# Antibody Fv substitutions against an Ada metal-binding domain-containing protein

The target is an Ada metal-binding domain-containing protein from Bacillales.

Target sequence: MTSNSKGESKTLKNRQWKAIYNNDRTYDGEFYYALSTTKTVCRPSCTSRTPNPKNVSIFSTVDEAIDQGFRPCNRCKPDQLEWI

Starting Fv, numbered sequentially along each chain: VH: QVQLVQSGAEVKKPGSSVKVSCKASGGRVSDYAIGWVRQAPGQGLEWVGSVVESFGRANYARKFQGRVTITADKSSNIAYMELTSLRFEDTAVYYCARSEFDYDIDSGIILYTYMDVWGQGTTVTVSS VL: QSALTQPPSASGSPGQSVTISCTGTYNNIGLSNYVSWYQQHAGKVPKLMIFEVSKRPSGVPDRFSGSKSGNTASLTVSGLQAEDEADYYCSSPYSSGSLLVFGGGTKLTVL

Folding the sequences together gives this model.
Amino acid sequence: MTSNSKGESKTLKNRQWKAIYNNDRTYDGEFYYALSTTKTVCRPSCTSRTPNPKNVSIFSTVDEAIDQGFRPCNRCKPDQLEWI
Amino acid sequence: QVQLVQSGAEVKKPGSSVKVSCKASGGRVSDYAIGWVRQAPGQGLEWVGSVVESFGRANYARKFQGRVTITADKSSNIAYMELTSLRFEDTAVYYCARSEFDYDIDSGIILYTYMDVWGQGTTVTVSS
Amino acid sequence: QSALTQPPSASGSPGQSVTISCTGTYNNIGLSNYVSWYQQHAGKVPKLMIFEVSKRPSGVPDRFSGSKSGNTASLTVSGLQAEDEADYYCSSPYSSGSLLVFGGGTKLTVL
Repeated sequence: MTSNSKGESKTLKNRQWKAIYNNDRTYDGEFYYALSTTKTVCRPSCTSRTPNPKNVSIFSTVDEAIDQGFRPCNRCKPDQLEWI
Repeated sequence: QVQLVQSGAEVKKPGSSVKVSCKASGGRVSDYAIGWVRQAPGQGLEWVGSVVESFGRANYARKFQGRVTITADKSSNIAYMELTSLRFEDTAVYYCARSEFDYDIDSGIILYTYMDVWGQGTTVTVSS
Repeated sequence: QSALTQPPSASGSPGQSVTISCTGTYNNIGLSNYVSWYQQHAGKVPKLMIFEVSKRPSGVPDRFSGSKSGNTASLTVSGLQAEDEADYYCSSPYSSGSLLVFGGGTKLTVL
């Protein structure tokens, strides 16, 4: 797994993808995913439509995604206090 | 525990097609890739192709491109491999396997990694 | 004509160590963190022995170890036992396509 100097991972691991696809709450706080199409960043458990993998970027923190121009998703509110 | 159970042996004539099934239990075909590997008599393992159901993508070894279709149906939990225009050299045992994978976001390449659960194999014999 | 080259055979006496090589290119072994090794006894299905170069699945004895240097991956079987007699295959994805390749296989004989 590699990431650039801005905290973005260039690899989508199957574990991360499976968490996104299954809305897996156990991964909330471990990573965040951002969508190039909507310019939003989400928690793994977000109930929005399953994204196309080609549009996904992975970040360790929500702040790193915000720094890259992604807005917090209004549905899953990844920038609010963590319930994990 | 995940198990993969394949359909039974097939005897086919040259020029025909075969469709082998691979039913998963104890896990979902949507959670992994399903790979297909064949082994001709006395020969080594040869990757045929793999499918990632959750991506809606399949990839095939170049020698099978145009003759093979690999699919997975999440509702039945069955993966399939169909090989057309069969030749004598297609005689082999065909295995399905649960395959882990990673996705390189920049290149769009699926990295099919390791296969940890294998089906029992399906013998396909092509004879006239 | 395998993309990954393995010696066709290897042998050792019980208790000895044997190393099986798997040589490829920069794009399939050199860059890869996904080298795997499979054991296949005669008439049996393949079994994963090593994944991600050096990791062992649960239930695989620690006398099986994997490593990589440059474009060559290696499987080492220490403390050879009779049941280690089998065919061994390496495998790795290509970094330049969504492709997987296997080595040609090595028949390990325990003398």

All structures and outcomes described here are computed predictions, not experimental measurements.

## The heavy-chain loops and the target surface

The first variant changes Y to P at heavy position 103, in CDR-H3, and is a poorer predicted binder than the starting design, which is the initial incumbent. Heavy Y103 forms a main-chain hydrogen bond with target L12 and rests against L12, P53 and K54, whereas the variant cannot be placed with confidence. Proline lacks both an amide hydrogen and an aromatic ring, so it probably compromises strand pairing and packing together.

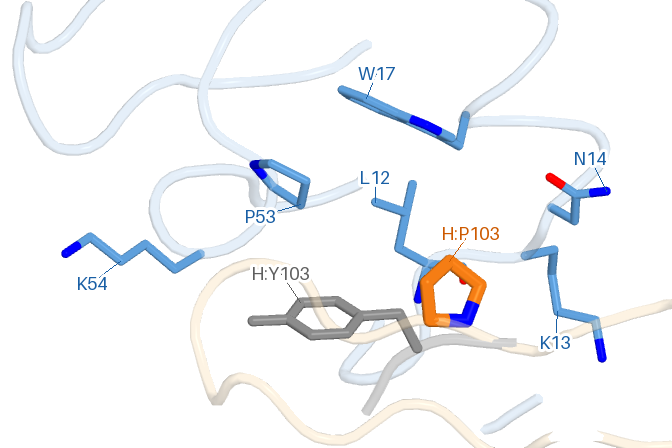
Heavy Y to P at position 103, overlaid on the earlier pose near target L12, P53 and K54, with the old side chain gray, the new one orange and target residues blue. Throughout, dashed lines are the polar contacts of just the one model drawn; some don't hold up in repeat predictions, and the text doesn't count them.

With F to M at heavy position 55 and I to F at heavy position 105, the modelled interface deteriorates. In the incumbent, heavy F55 of CDR-H2 lies against target W17 and P53. Heavy I105 of CDR-H3 pairs its backbone with target K10 and touches K10, T11 and L12. No reliable pose emerges for the variant. A phenyl ring may be too bulky at 105, although the two effects cannot be separated.

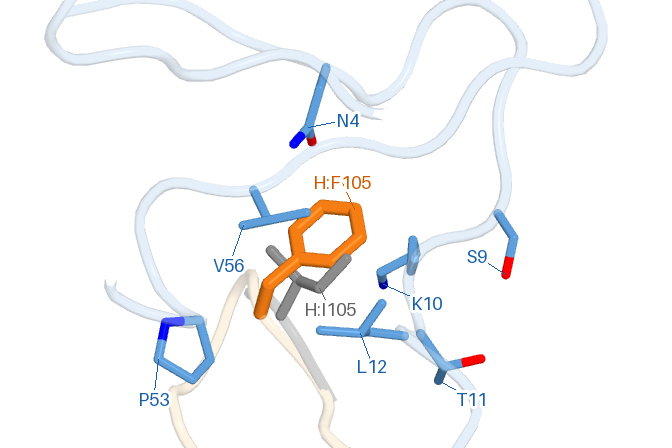
Heavy I to F at position 105, with target K10, T11, L12 and V56.

The combination of S to E at heavy position 54 and F to M at heavy position 101 is disfavored by the calculation. Heavy S54 hydrogen-bonds to target W17 and nestles against W17 and Y21, while heavy F101 contacts target N14 and pairs with its backbone. The variant's placement is uncertain. Either a long, charged side chain at 54 or the missing ring at 101 could be responsible.

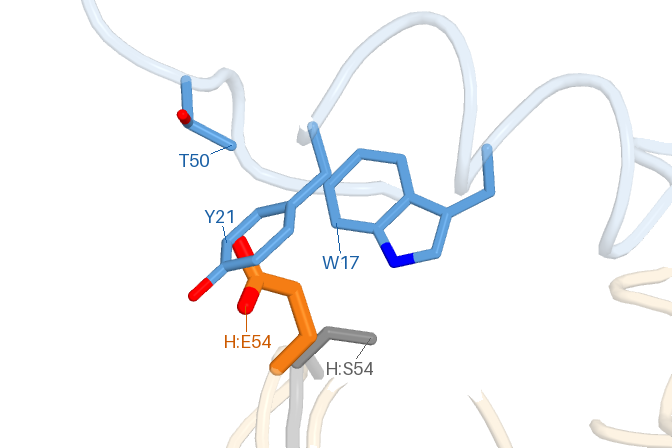
Heavy S to E at position 54, superimposed on the earlier pose beside target W17 and Y21.

A variant carrying Y to S at heavy position 32 and I to H at heavy position 105 is inferior by the score. Heavy Y32, in CDR-H1, only grazes target N14 and K18, and the new complex has no dependable pose. Suspicion falls on a second ring at 105, but Y32 could also be supporting the antibody's own loops.

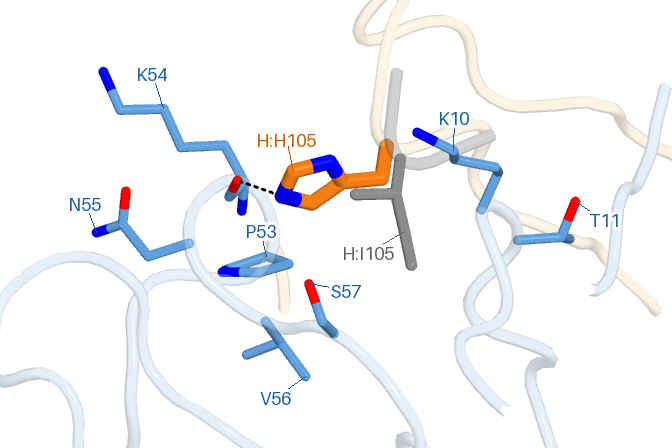
Heavy I to H at position 105, with target K10, T11, K54 and V56.

On its own, I to E at heavy position 105 is computed to be unfavorable. The isoleucine's contacts along target K10 to L12 give way to an unresolved binding mode. Lysines are nearby, yet a carboxylate does not help, perhaps because it would be partly shielded from water beside target L12.

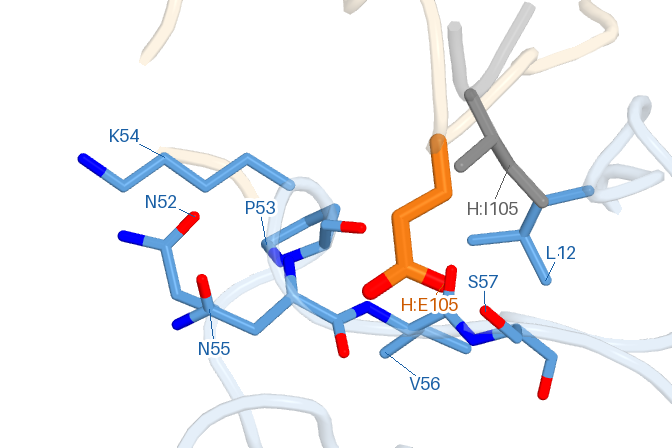
Heavy I to E at position 105, laid onto the earlier pose near target L12, P53, K54 and V56.

## The helix from target N14 to N22

Changing R to I at heavy position 28 together with S to N at heavy position 54 gives a poorer predicted binder. Heavy R28, in CDR-H1, hydrogen-bonds to target N22 in the incumbent, but the variant is not docked convincingly. Isoleucine cannot make that side-chain bond, and asparagine may crowd target W17 and Y21 where serine fits.

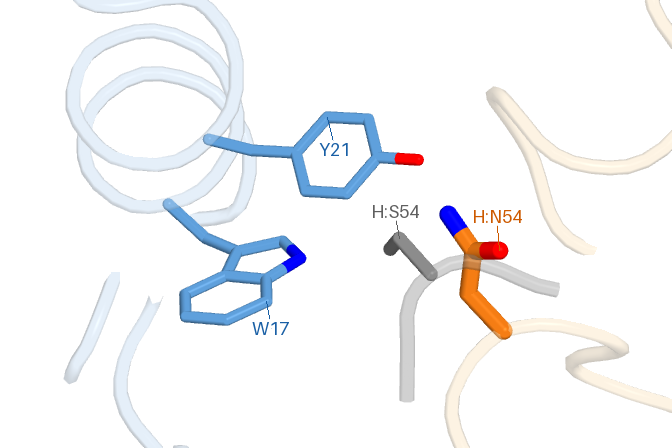
Heavy S to N at position 54, beside target W17 and Y21.

The single substitution of R to T at heavy position 28 leaves the score essentially unchanged, and the incumbent stays. The hydrogen bond to target N22 disappears, and threonine makes no persistent contact with the target. That bond thus appears dispensable, which points toward position 54 in the preceding variant, although isoleucine at 28 is never tested alone.

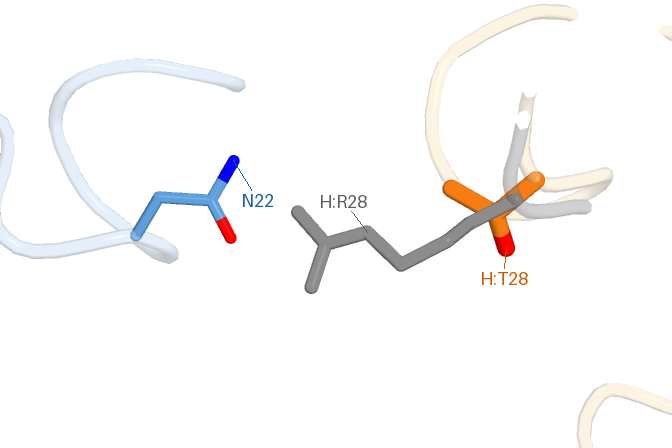
Heavy R to T at position 28, with target N22.

## CDR-H3 and the neighboring loops

With E to D at heavy position 100 and I to T at heavy position 105, the modelled interface improves greatly, and this variant becomes the incumbent. Heavy D100 keeps the hydrogen bond to target N14 but gives up the glutamate's packing there. Heavy T105 retains main-chain pairing and contact with target K10, loses contact with T11 and L12, and adds a hydrogen bond to the K10 backbone. Threonine is branched like isoleucine but offers a hydroxyl, which plausibly suits an exposed stretch of backbone. Neither substitution is isolated, so the gain belongs to the pair.

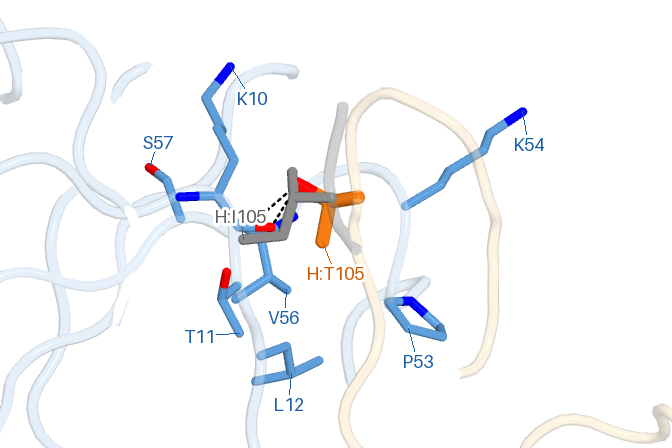
Heavy I to T at position 105, with target K10, T11, L12 and V56.

The next variant, D to E at heavy position 31 with F to K at heavy position 101, is a much poorer predicted binder. In the new incumbent, heavy D31 of CDR-H1 leans against target K18 and makes hydrogen bonds with N14 and Y21, and heavy F101 still pairs with N14. The variant yields no trustworthy pose. A longer acid may upset the geometry at 31, while lysine at 101 replaces a ring with positive charge near a lysine-rich surface.

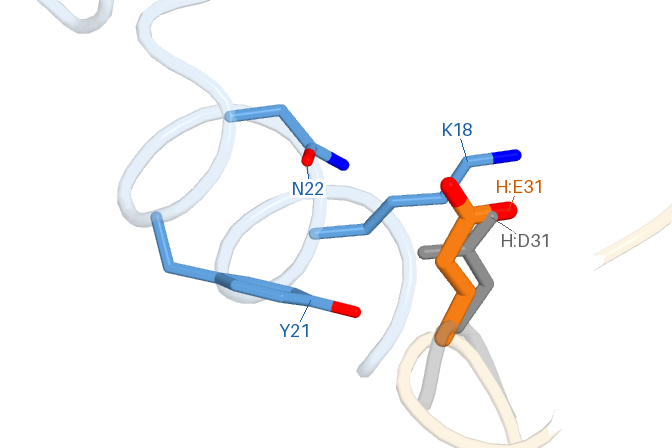
Heavy D to E at position 31, overlaid on the earlier pose near target K18, Y21 and N22.

Pairing F to K at heavy position 55 with Y to L at light position 34 is strongly disfavored by the calculation. Heavy F55 covers target W17 and P53, and light Y34 of CDR-L1 hydrogen-bonds to target K13 in the incumbent. The variant's orientation is undetermined. Charge on a nonpolar patch and loss of the tyrosine hydroxyl are both credible causes.

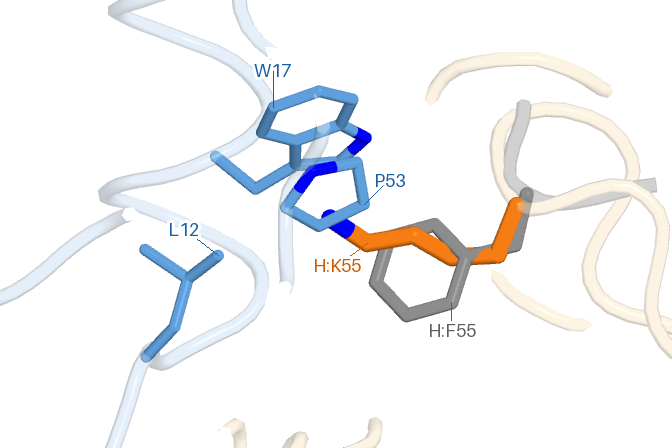
Heavy F to K at position 55, superimposed on the earlier pose near target L12, W17 and P53.

When T to E at heavy position 105 is made alone, the modelled interface deteriorates sharply. The threonine's hydrogen bonds to target K10 are no longer supported by a well-defined complex. Glutamate has now scored poorly here in two backgrounds, suggesting that the site accommodates a compact, neutral residue more readily than a long acid.

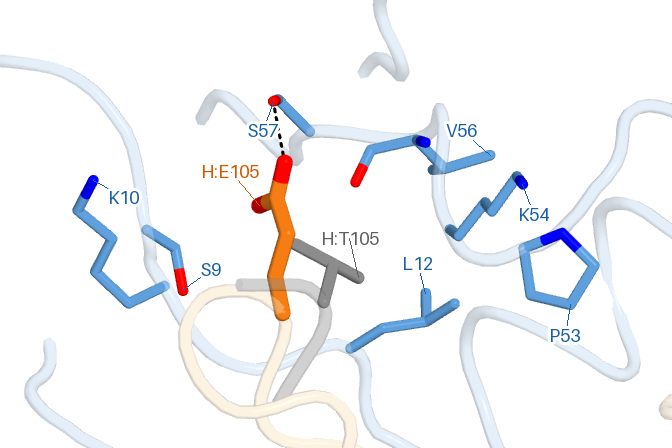
Heavy T to E at position 105, with target K10, L12, K54 and V56.

## The target's W17 patch and nearby lysines

A variant with F to Y at heavy position 55 and D to N at heavy position 106 is inferior by the score. Tyrosine preserves the contacts with target W17 and P53. Heavy N106, in CDR-H3, still touches target K10 but cannot form the aspartate's salt bridge, and a new hydrogen bond from heavy Y32 to target K18 does not compensate. The lost charge pair is the likelier cause, though the added hydroxyl at 55 may contribute.

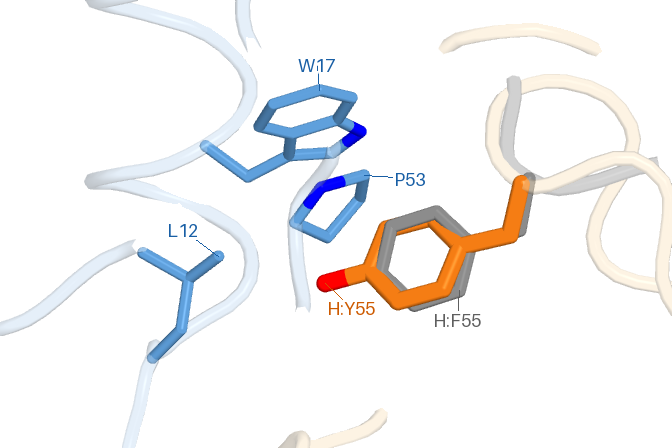
Heavy F to Y at position 55, with target L12, W17 and P53.

The pair F to M at heavy position 55 and D to N at heavy position 102 is computed to be favorable and is carried forward as the incumbent. Methionine maintains the nonpolar contact with target W17 and P53. Heavy N102, in CDR-H3, stays against target T11 but loses the contact and salt bridge with K13, and heavy R28 releases target N22. These losses do not explain the gain, and neither substitution can be credited alone. Methionine is evidently acceptable at 55 here, which suggests that phenylalanine at 105 was the problem in the earlier pairing.

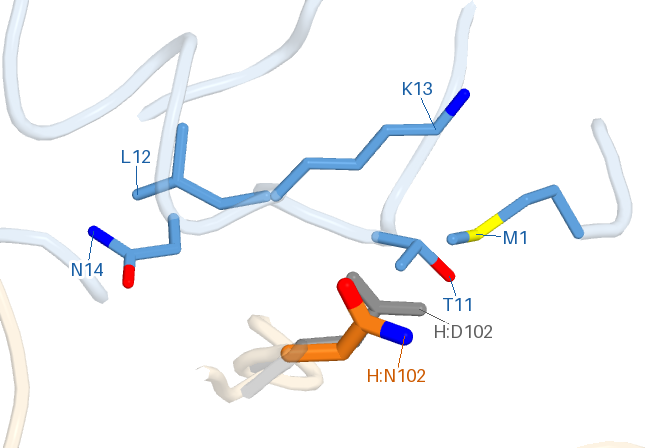
Heavy D to N at position 102, with target T11, L12, K13 and N14.

Reverting N to D at heavy position 102 while changing T to P at heavy position 105 yields a poorer predicted binder. Heavy D102 trades its contact with target T11 for the restored K13 salt bridge, and light Y34 regains its hydrogen bond to K13. Heavy P105, however, touches target K54 in place of K10, the hydrogen bonds to the K10 backbone vanish, and heavy D106 no longer packs against that lysine. Proline has neither an amide hydrogen nor a hydroxyl, so loosening at K10 is a reasonable explanation, though the reversion may share the cost.

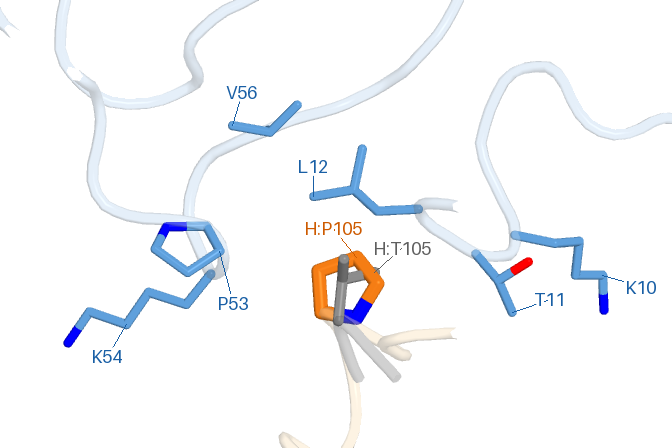
Heavy T to P at position 105, with target K10, T11, L12 and K54.

## CDR-H3 at target N14, and CDR-L1

The lone substitution of F to L at heavy position 101 is far inferior by the score. Leucine keeps both the main-chain hydrogen bond and the contact with target N14, and heavy R28 recovers its bond to target N22, so the contacts do not account for the drop. The ring may fill space or brace CDR-H3 in a way that leucine cannot, which would also fit the methionine and lysine variants.

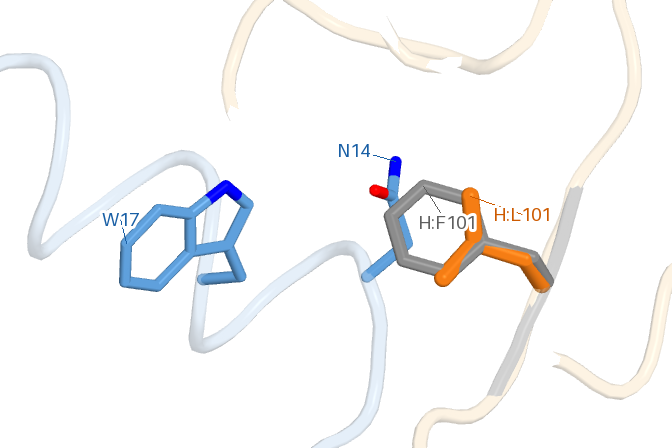
Heavy F to L at position 101, beside target N14 and W17.

Changing N to D at light position 28, in CDR-L1, gives a better predicted binder, which becomes the incumbent. Neither residue makes lasting contact with the target, and elsewhere heavy T105 loses its packing against target K10. The contacts offer no explanation, although long-range attraction to the target's lysines is possible.

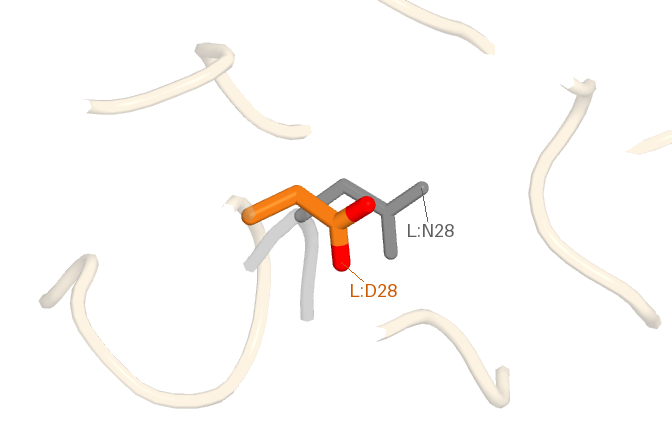
Light N to D at position 28, with no target residue close enough to be drawn.

## The resulting complex

This incumbent is the best design overall, a far better predicted binder than the start, with a confidently modelled interface. It carries F to M at heavy position 55, E to D at heavy 100, D to N at heavy 102, I to T at heavy 105, and N to D at light 28.

Final Fv: VH: QVQLVQSGAEVKKPGSSVKVSCKASGGRVSDYAIGWVRQAPGQGLEWVGSVVESMGRANYARKFQGRVTITADKSSNIAYMELTSLRFEDTAVYYCARSDFNYDTDSGIILYTYMDVWGQGTTVTVSS VL: QSALTQPPSASGSPGQSVTISCTGTYNDIGLSNYVSWYQQHAGKVPKLMIFEVSKRPSGVPDRFSGSKSGNTASLTVSGLQAEDEADYYCSSPYSSGSLLVFGGGTKLTVL

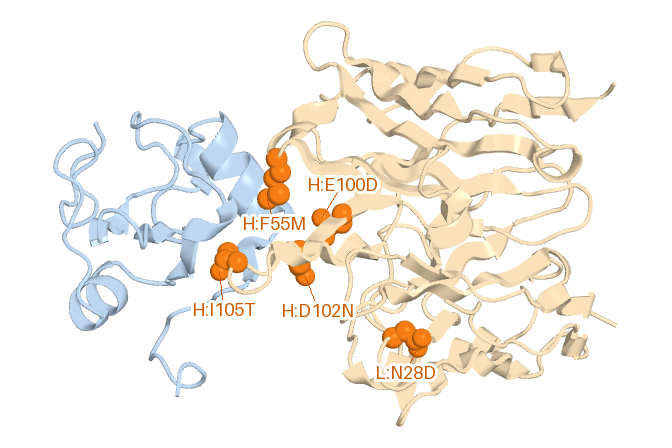
The whole final complex, with the target pale blue, the binder pale orange and side chains that differ from the start as orange spheres.

## What the predictions favor for this target

The predictions favor a CDR-H3 that runs along target K10 to N14, with heavy F101, Y103 and T105 pairing their backbones with N14, L12 and K10, respectively. Position 101 appears to need its aromatic ring, and the tyrosine at 103 covers target L12, P53 and K54. A small hydroxyl-bearing residue suits 105, where threonine in the final model also hydrogen-bonds to the target V56 backbone and touches K54. Aspartate at heavy 100 and asparagine at heavy 102 each belong to a favored pair, without individual proof.

On the helical side, the favored arrangement has a small serine at heavy 54 against target W17 and Y21, and a nonpolar methionine or phenylalanine at heavy 55 over W17 and P53. Heavy D31 engages target N14, K18 and N22, and framework residue heavy K74 hydrogen-bonds to Y21. The arginine at heavy 28 seems optional.

Negative charge is favored selectively. The salt bridge from heavy D106 to target K10 appears worth keeping, and aspartate at light 28 helps without direct contact, whereas the bridge to target K13 can be given up. The clearest changes to avoid are proline at heavy 103, leucine at 101 and glutamate at 105. Paired variants also caution against rings or proline at heavy 105, larger residues at 54 and lysine at 55 or 101.